A nanobody against 2-phospho-L-lactate guanylyltransferase

The starting design is a nanobody that lies along a strand of its target, 2-phospho-L-lactate guanylyltransferase from Opitutae (possibly a single domain of it). All structures and binding effects here are computed estimates that experiments would have to confirm.

Target sequence: MELVFEVIKQVKGGYVAACRDERIYTQGQDLEELYSNINEALEEAFQGRPKPDPASVKLMVFQELVDAEAS

Starting nanobody: QVQLQESGGGLVAAGGSLRLSCAASGNTDNIRITGWYRQAPGKERELVASIFIGDITDYADSVKGRFTISRDNAKNTVYLAMASLKPEDTAVYYCAAITSRRPHVIIAREESFQYWGQGTQVTVSS

This is the structural model for those sequences.
Amino acid sequence: MELVFEVIKQVKGGYVAACRDERIYTQGQDLEELYSNINEALEEAFQGRPKPDPASVKLMVFQELVDAEAS
Amino acid sequence: QVQLQESGGGLVAAGGSLRLSCAASGNTDNIRITGWYRQAPGKERELVASIFIGDITDYADSVKGRFTISRDNAKNTVYLAMASLKPEDTAVYYCAAITSRRPHVIIAREESFQYWGQGTQVTVSS
Repeated sequence: MELVFEVIKQVKGGYVAACRDERIYTQGQDLEELYSNINEALEEAFQGRPKPDPASVKLMVFQELVDAEAS
Repeated sequence: QVQLQESGGGLVAAGGSLRLSCAASGNTDNIRITGWYRQAPGKERELVASIFIGDITDYADSVKGRFTISRDNAKNTVYLAMASLKPEDTAVYYCAAITSRRPHVIIAREESFQYWGQGTQVTVSS
């Protein structure tokens, strides 16, 4: 099945990510760290189940326009 | 060591609104996910809403469009705004949190929540 990670690139730097269907949450300081953390999360979440095909894992990337905590 | 204290529960007529608060104290810097669970009599406890750092939120299908989770970091407080309440929303509502010093991977299943409040009753009369 297709898995989608919602990824937010924060104005203050860094990325936060979630796959809501599997309740996976992760983050990274850059995309390389984020991809590594996503791969680790998939290994952990799918222990004892067939791991999803990498081609079926999609990222939807959004950029914050303003820091949500700044006024 | 995190302590969670819920407030804002009560009796409300169907169609009404309530706002629950979950105040966190202790070593709160490592809280990564705060969630609201509810348990009605004779039913299993279910996740209602959750909020991750960066304000990524999720909701149970049964409450989408009626409930809103939000966070005030200055007060270490997470809110659940409940609107258009129905009798089937009657339950004890629990605040729960996942902490991590290394928050690079979190699987947010119920058993992963380490800290729980004592619960607040919400009763929706018809």

Numbering is sequential along each chain rather than by an antibody scheme, and residues belong to the nanobody unless assigned to the target. In CDR3, I106 and A108 pair backbone to backbone with target Y25 and R23, while V105 and I107 rest against the target helix bearing E40, A41, E44 and A45. In CDR2, F52, I53 and I56 cover the target's strands, and D58 forms a salt bridge with target R20. I33 of CDR1 meets target Y25. Each candidate is made from, and compared with, the best design so far, called the reference.

The first candidate, S50L in CDR2, ranks level with the reference and is not kept. Serine only grazes target Y25, whereas leucine packs against it. However, D55 now lies near target E69, and repulsion between the two acids may offset the added contact.

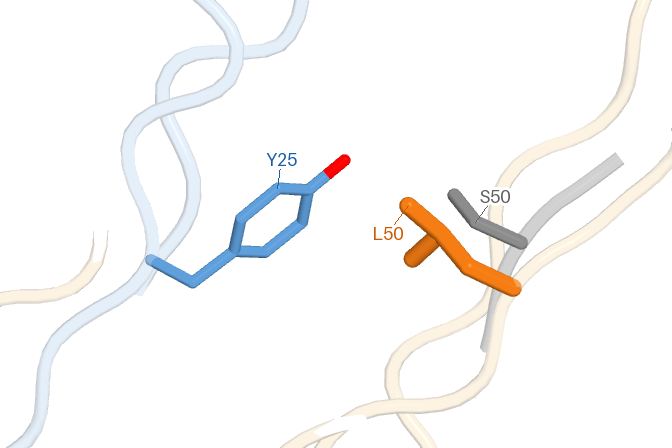
S50L beside target Y25, with the old side chain gray, the new one orange and target residues blue, as in all close-ups. These views use one predicted model apiece and draw its polar contacts as dashes; the text counts only contacts that most of the models share.

Combining S50F, F52M and D58Y in CDR2 gives a candidate that is far inferior by the score. It has no reliable modelled pose, so its contacts cannot be read. The edits remove the ring that lay on target Y25 and T26 and the charge that paired with target R20, while adding bulk at position 50. Any of these could be responsible.

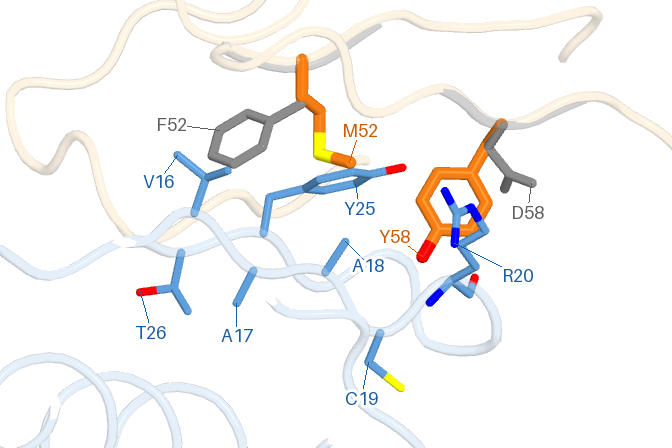
D58Y and F52M, laid onto the earlier design's pose, near target V16, R20, Y25 and T26.

D58L, I107S and A108G together rank much worse, and the placement of the nanobody is again uncertain. The salt bridge to target R20 becomes impossible, a small polar group replaces the isoleucine on target E44 and A45, and flexible glycine enters the paired strand. Their separate effects are unknown.

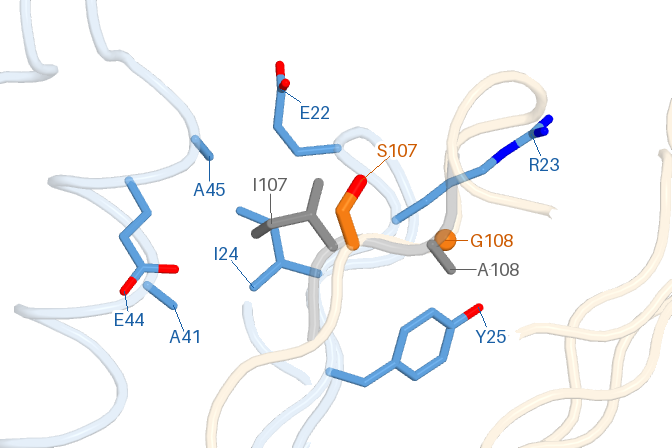
I107S and A108G with target R23, I24, Y25, E44 and A45.

With T57M in CDR2, the predicted stability of the complex is essentially unchanged, and threonine stays. Both residues hydrogen-bond to target R20 through their backbone, which probably explains why the side chain matters little.

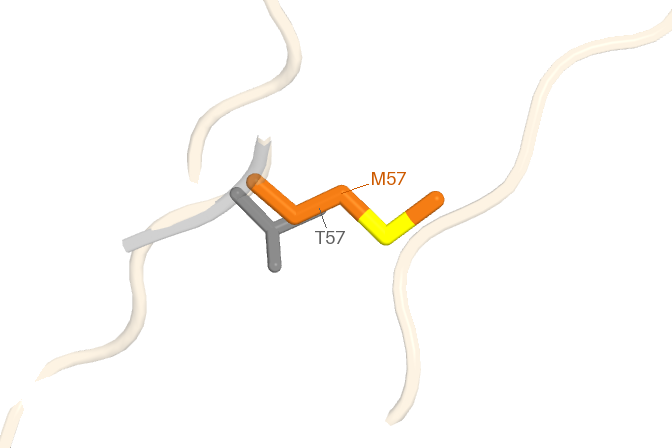
T57M, with no target residue close enough to be drawn.

The next candidate joins S50L, F52L and A108I, and is predicted to destabilize the complex. L50 only brushes target R23. L52 keeps target Y25 but loses T26, and I108 preserves the backbone pairing while shifting its packing from target Y25 to R23. Nearby, I53 and I56 both leave target V16, and I56 also leaves target A17. This looser CDR2 may outweigh new contacts from N73 to target A68 and from I106 to target Y25, though no single edit can be blamed.

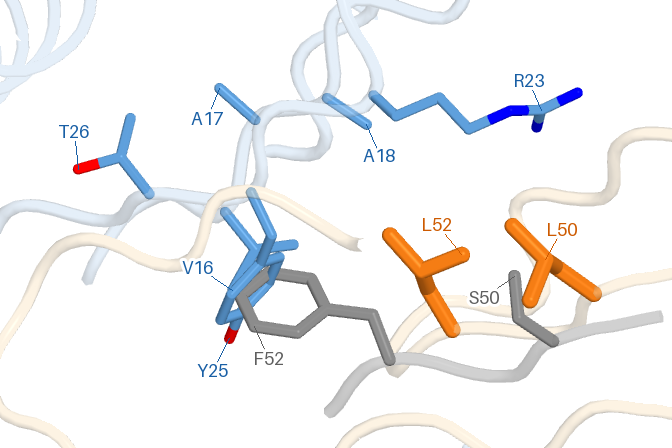
F52L and S50L near target V16, A17, R23, Y25 and T26.

P103Y in CDR3 ranks neither better nor worse and is set aside. Proline lies against target Q27, but tyrosine finds no lasting partner, and V105 loses its contact with target E40. These contacts appear to be dispensable.

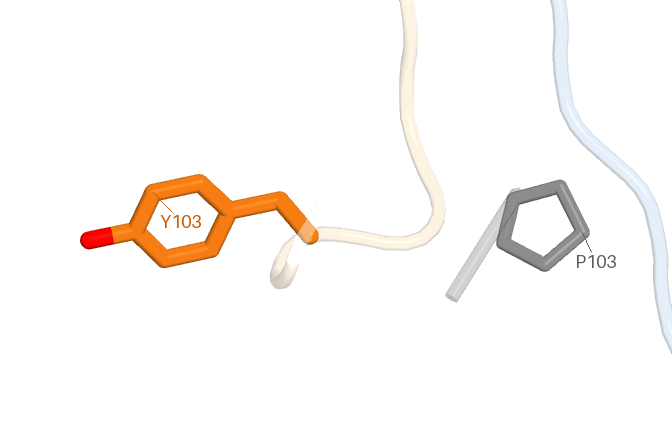
P103Y, with the old binder laid onto the new pose and no target residue close enough to be drawn.

V105S is comparable to the reference by the score, so valine remains. Valine packs on target E40 and A41. Serine keeps the latter contact and hydrogen-bonds to target T26 and the backbone of target N37. The polar bonds plausibly make up for the lost nonpolar surface.

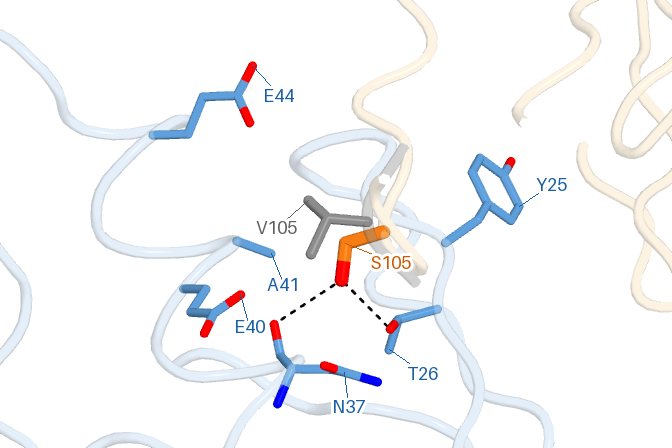
V105S among target T26, N37, E40 and A41.

F52K is predicted to destabilize the complex severely. Phenylalanine lay against target Y25 and T26, whereas the lysine variant cannot be positioned with confidence. A flat, nonpolar ring suits such a surface, and covering a charged amine there would likely cost hydration with little in return. This single edit shows how sensitive position 52 is.

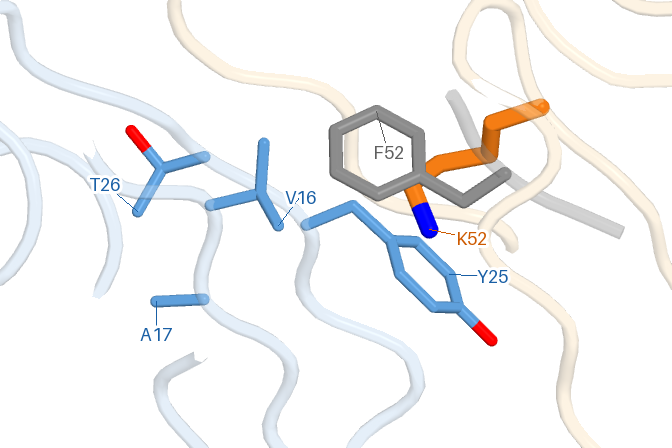
F52K beside target V16, A17, Y25 and T26.

I33L in CDR1 is superior by the score and becomes the reference. Both isomers pack against target Y25, but with leucine F52 also reaches target V16, I53 reaches target Q27, and P103 reaches target E40. Moving the side chain's branch away from the backbone may let the neighboring loops settle more closely.

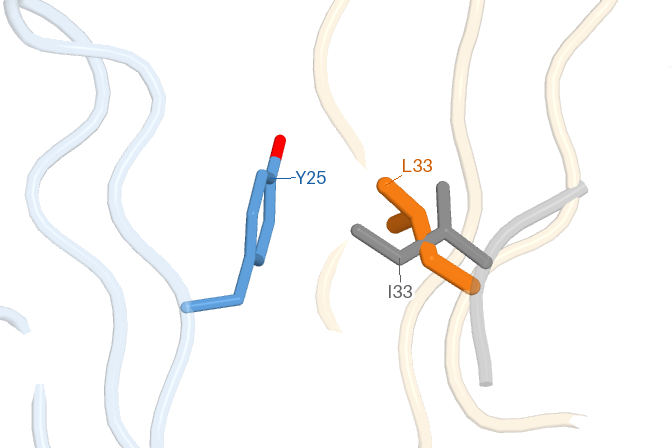
I33L against target Y25.

G54A in CDR2 is predicted to stabilize the complex and is carried forward alongside L33. The backbone hydrogen bond to target E69 survives, and the new methyl group packs on target V16. Alanine thus adds nonpolar contact with very little bulk, and it may also restrain the loop.

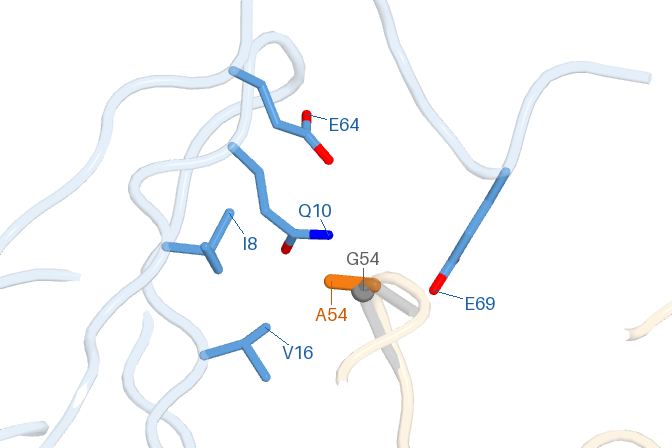
G54A near target I8, Q10, V16 and E69.

A candidate bearing L33Y, I106M and I107L ranks far worse. Each new residue keeps its predecessor's partners: target Y25 for positions 33 and 106, and target I24, E44 and A45 for position 107. The losses lie elsewhere, in the reference's hydrogen bond from S50 to target Y25, its salt bridge from R101 to target E44, and the packing of H104 on target Q27. Altered shapes may disturb the surrounding fit, but the contacts do not show which edit is at fault.

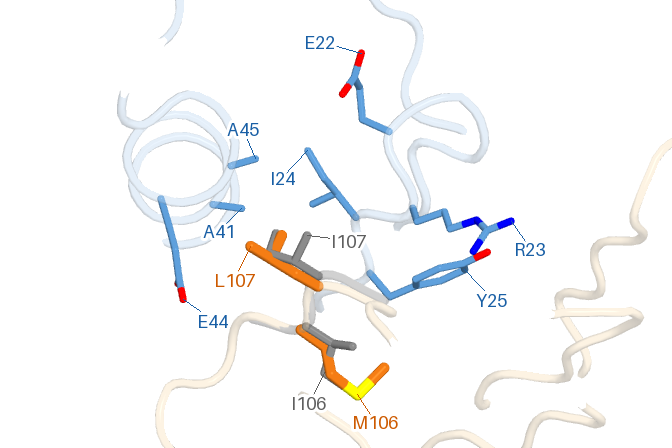
I107L and I106M with target I24, Y25, E44 and A45.

By the score, I107V is inferior to the reference. Valine still meets target E44 and A45 but falls short of target I24. Isoleucine's extra carbon seems to bridge the space between the target's helix and strand.

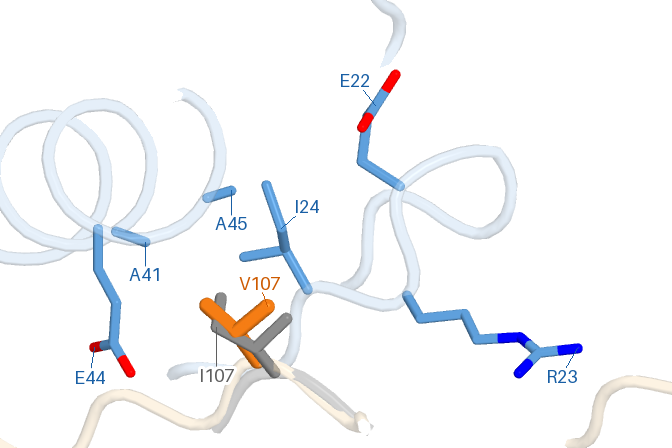
I107V near target I24, A41, E44 and A45.

I53L, V105I and A108L together rank better, and all three enter the reference. L53 stays on target V16 while giving up Q27. I105 adds target E40 to valine's contacts with N37 and A41, and L108 retains the backbone pairing and the packing on target R23 and Y25. In addition, I107 gains target A41, and framework N73 packs on target E69 and hydrogen-bonds to its backbone. Fuller packing may be the cause, although the credit cannot be divided. The gain comes despite L47 leaving target R23 and the loss of the S50 hydrogen bond and R101 salt bridge, so those are evidently not essential.

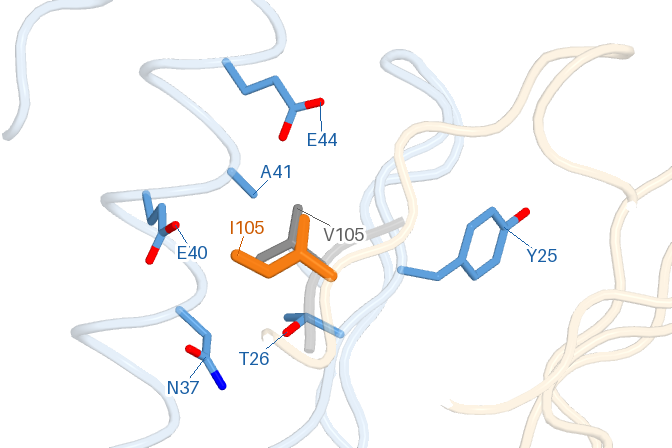
V105I among target T26, N37, E40, A41 and E44.

A large predicted destabilization follows from I107E. Isoleucine's packing on target I24, A41 and E44 gives way to a backbone hydrogen bond with target R23, and I105 slips off target N37 and E40. A carboxylate is probably a poor match for a largely nonpolar site bordered by another glutamate.

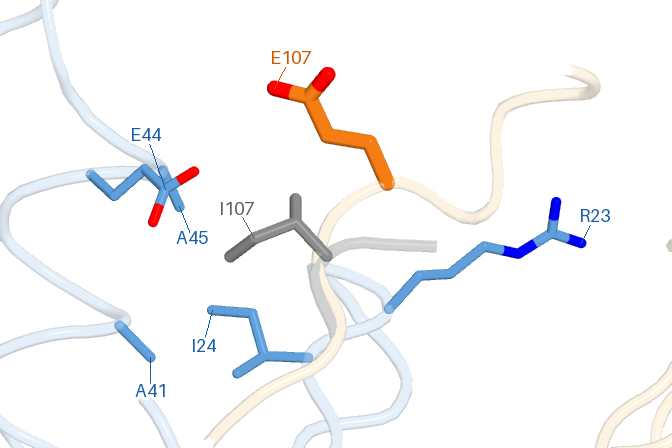
I107E near target R23, I24, A41 and E44.

F52L, I105W and I106T in combination are much inferior by the score. Tryptophan spreads farther, reaching target T26 and E44 and hydrogen-bonding to target E40. Yet L52 loses target V16 and T26, and T106 keeps its backbone pairing without packing on target Y25. L53 also leaves target V16, and the bonds from A54 and N73 to target E69 disappear. Extensive contact at one position apparently cannot compensate for a loosened interface around it.

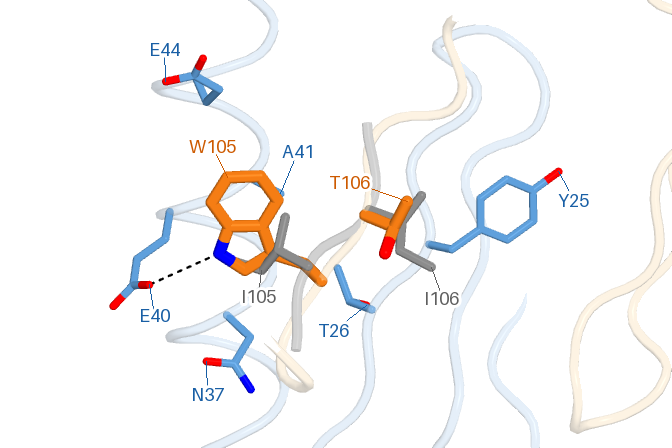
I105W and I106T with target Y25, T26, N37, E40, A41 and E44.

I105F leaves the ranking about where it was and is not adopted. The ring trades target N37 for E44 while keeping E40 and A41. R71 gains a salt bridge with target E69, but H104 leaves target Q27 and I107 leaves target A41. As with serine earlier, position 105 seems able to exchange one set of contacts for another.

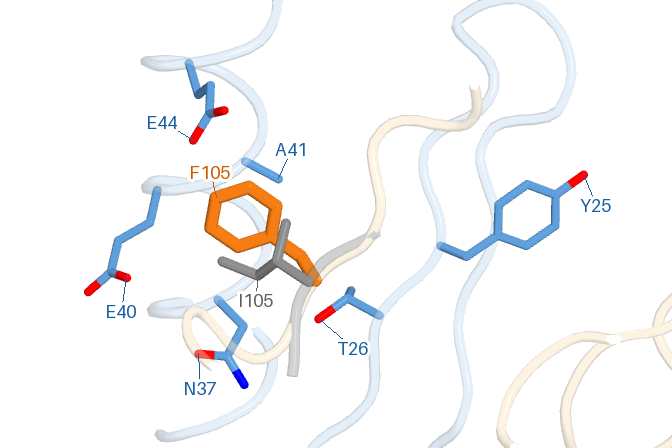
I105F near target N37, E40, A41 and E44.

The candidate with I107N ranks far below the reference. Like glutamate, asparagine makes a backbone bond to target R23 and gives up the packing on target I24, A41 and E44, while the contacts of P103, H104 and I105 rearrange. Since asparagine is neutral, the loss of a fitted hydrophobic group is a likelier common cause than charge alone.

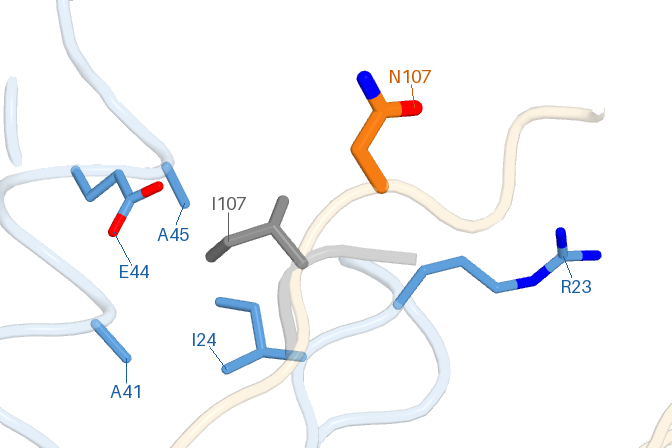
I107N beside target R23, I24, A41 and E44.

Shortening the adjacent side chain with I106V is predicted to destabilize the complex. The backbone pairing with target Y25 persists, but the packing against that residue is lost, as is the packing of N73 on target E69. This position appears to contribute through its side chain as well as its backbone.

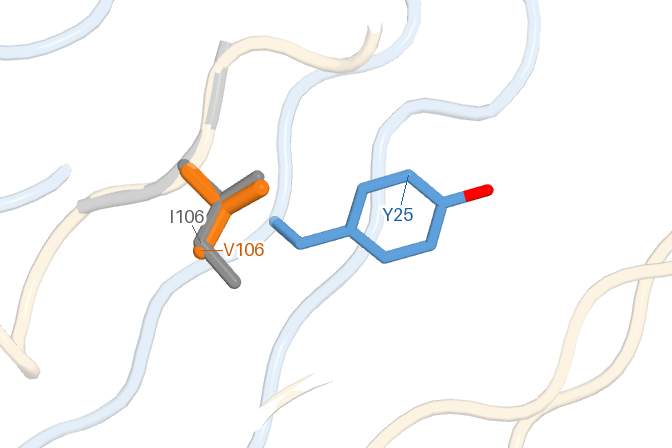
I106V beside target Y25.

L53Y ranks worse than the reference. Tyrosine still touches target V16, and D55 and I56 gain contacts with target V16 and A17, respectively. However, A54 lifts off target I8 and V16, and I107 leaves target A41. The larger ring may displace the loop from the seat that alanine had found.

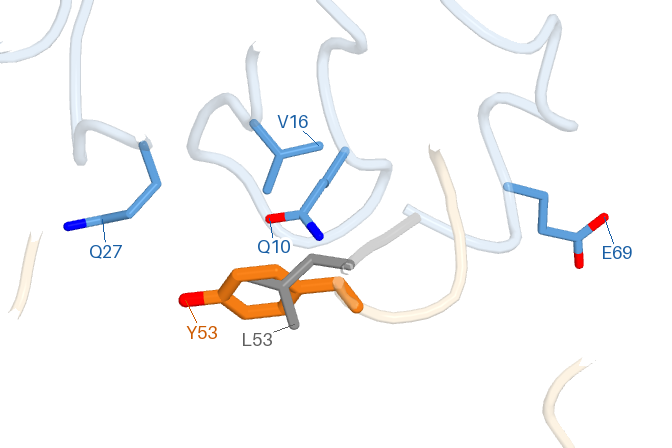
L53Y near target Q10, V16, Q27 and E69.

The best design overall carries I33L, I53L, G54A, V105I and A108L. It ranks far better than the start, and its interface is predicted with confidence.

Final nanobody: QVQLQESGGGLVAAGGSLRLSCAASGNTDNIRLTGWYRQAPGKERELVASIFLADITDYADSVKGRFTISRDNAKNTVYLAMASLKPEDTAVYYCAAITSRRPHIIILREESFQYWGQGTQVTVSS

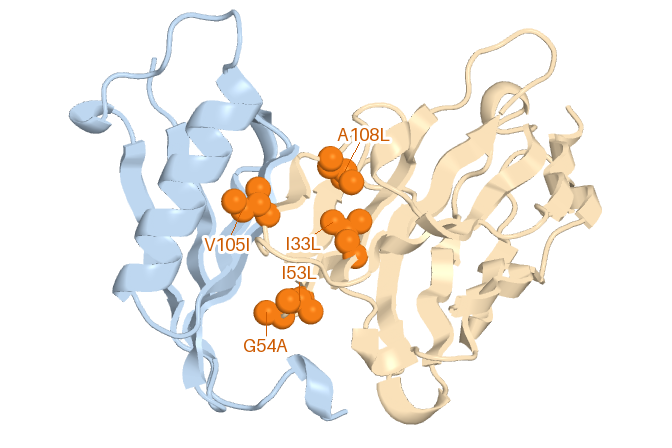
The whole final complex, with the target pale blue, the binder pale orange and the side chains that differ from the start as orange spheres.

Against this target, the predictions favor a CDR3 that pairs its backbone with target R23 and Y25 and supports that pairing with closely fitted hydrophobic side chains. Isoleucine is preferred at 106, against target Y25, and at 107, among target I24, A41 and E44. The rest of the surface around target Y25, V16 and I8 is best covered by leucine at 33, phenylalanine at 52 and alanine at 54. Leucines at 53 and 108 fit too, though they are supported only as part of a combination. Positions 50, 57, 103 and 105 tolerate the single edits tried, while the role of D58 is never isolated. The changes that the predictions disfavor most clearly are a positive charge at 52, a polar or acidic residue at 107, shortening at 106 or 107, and a bulky ring at 53.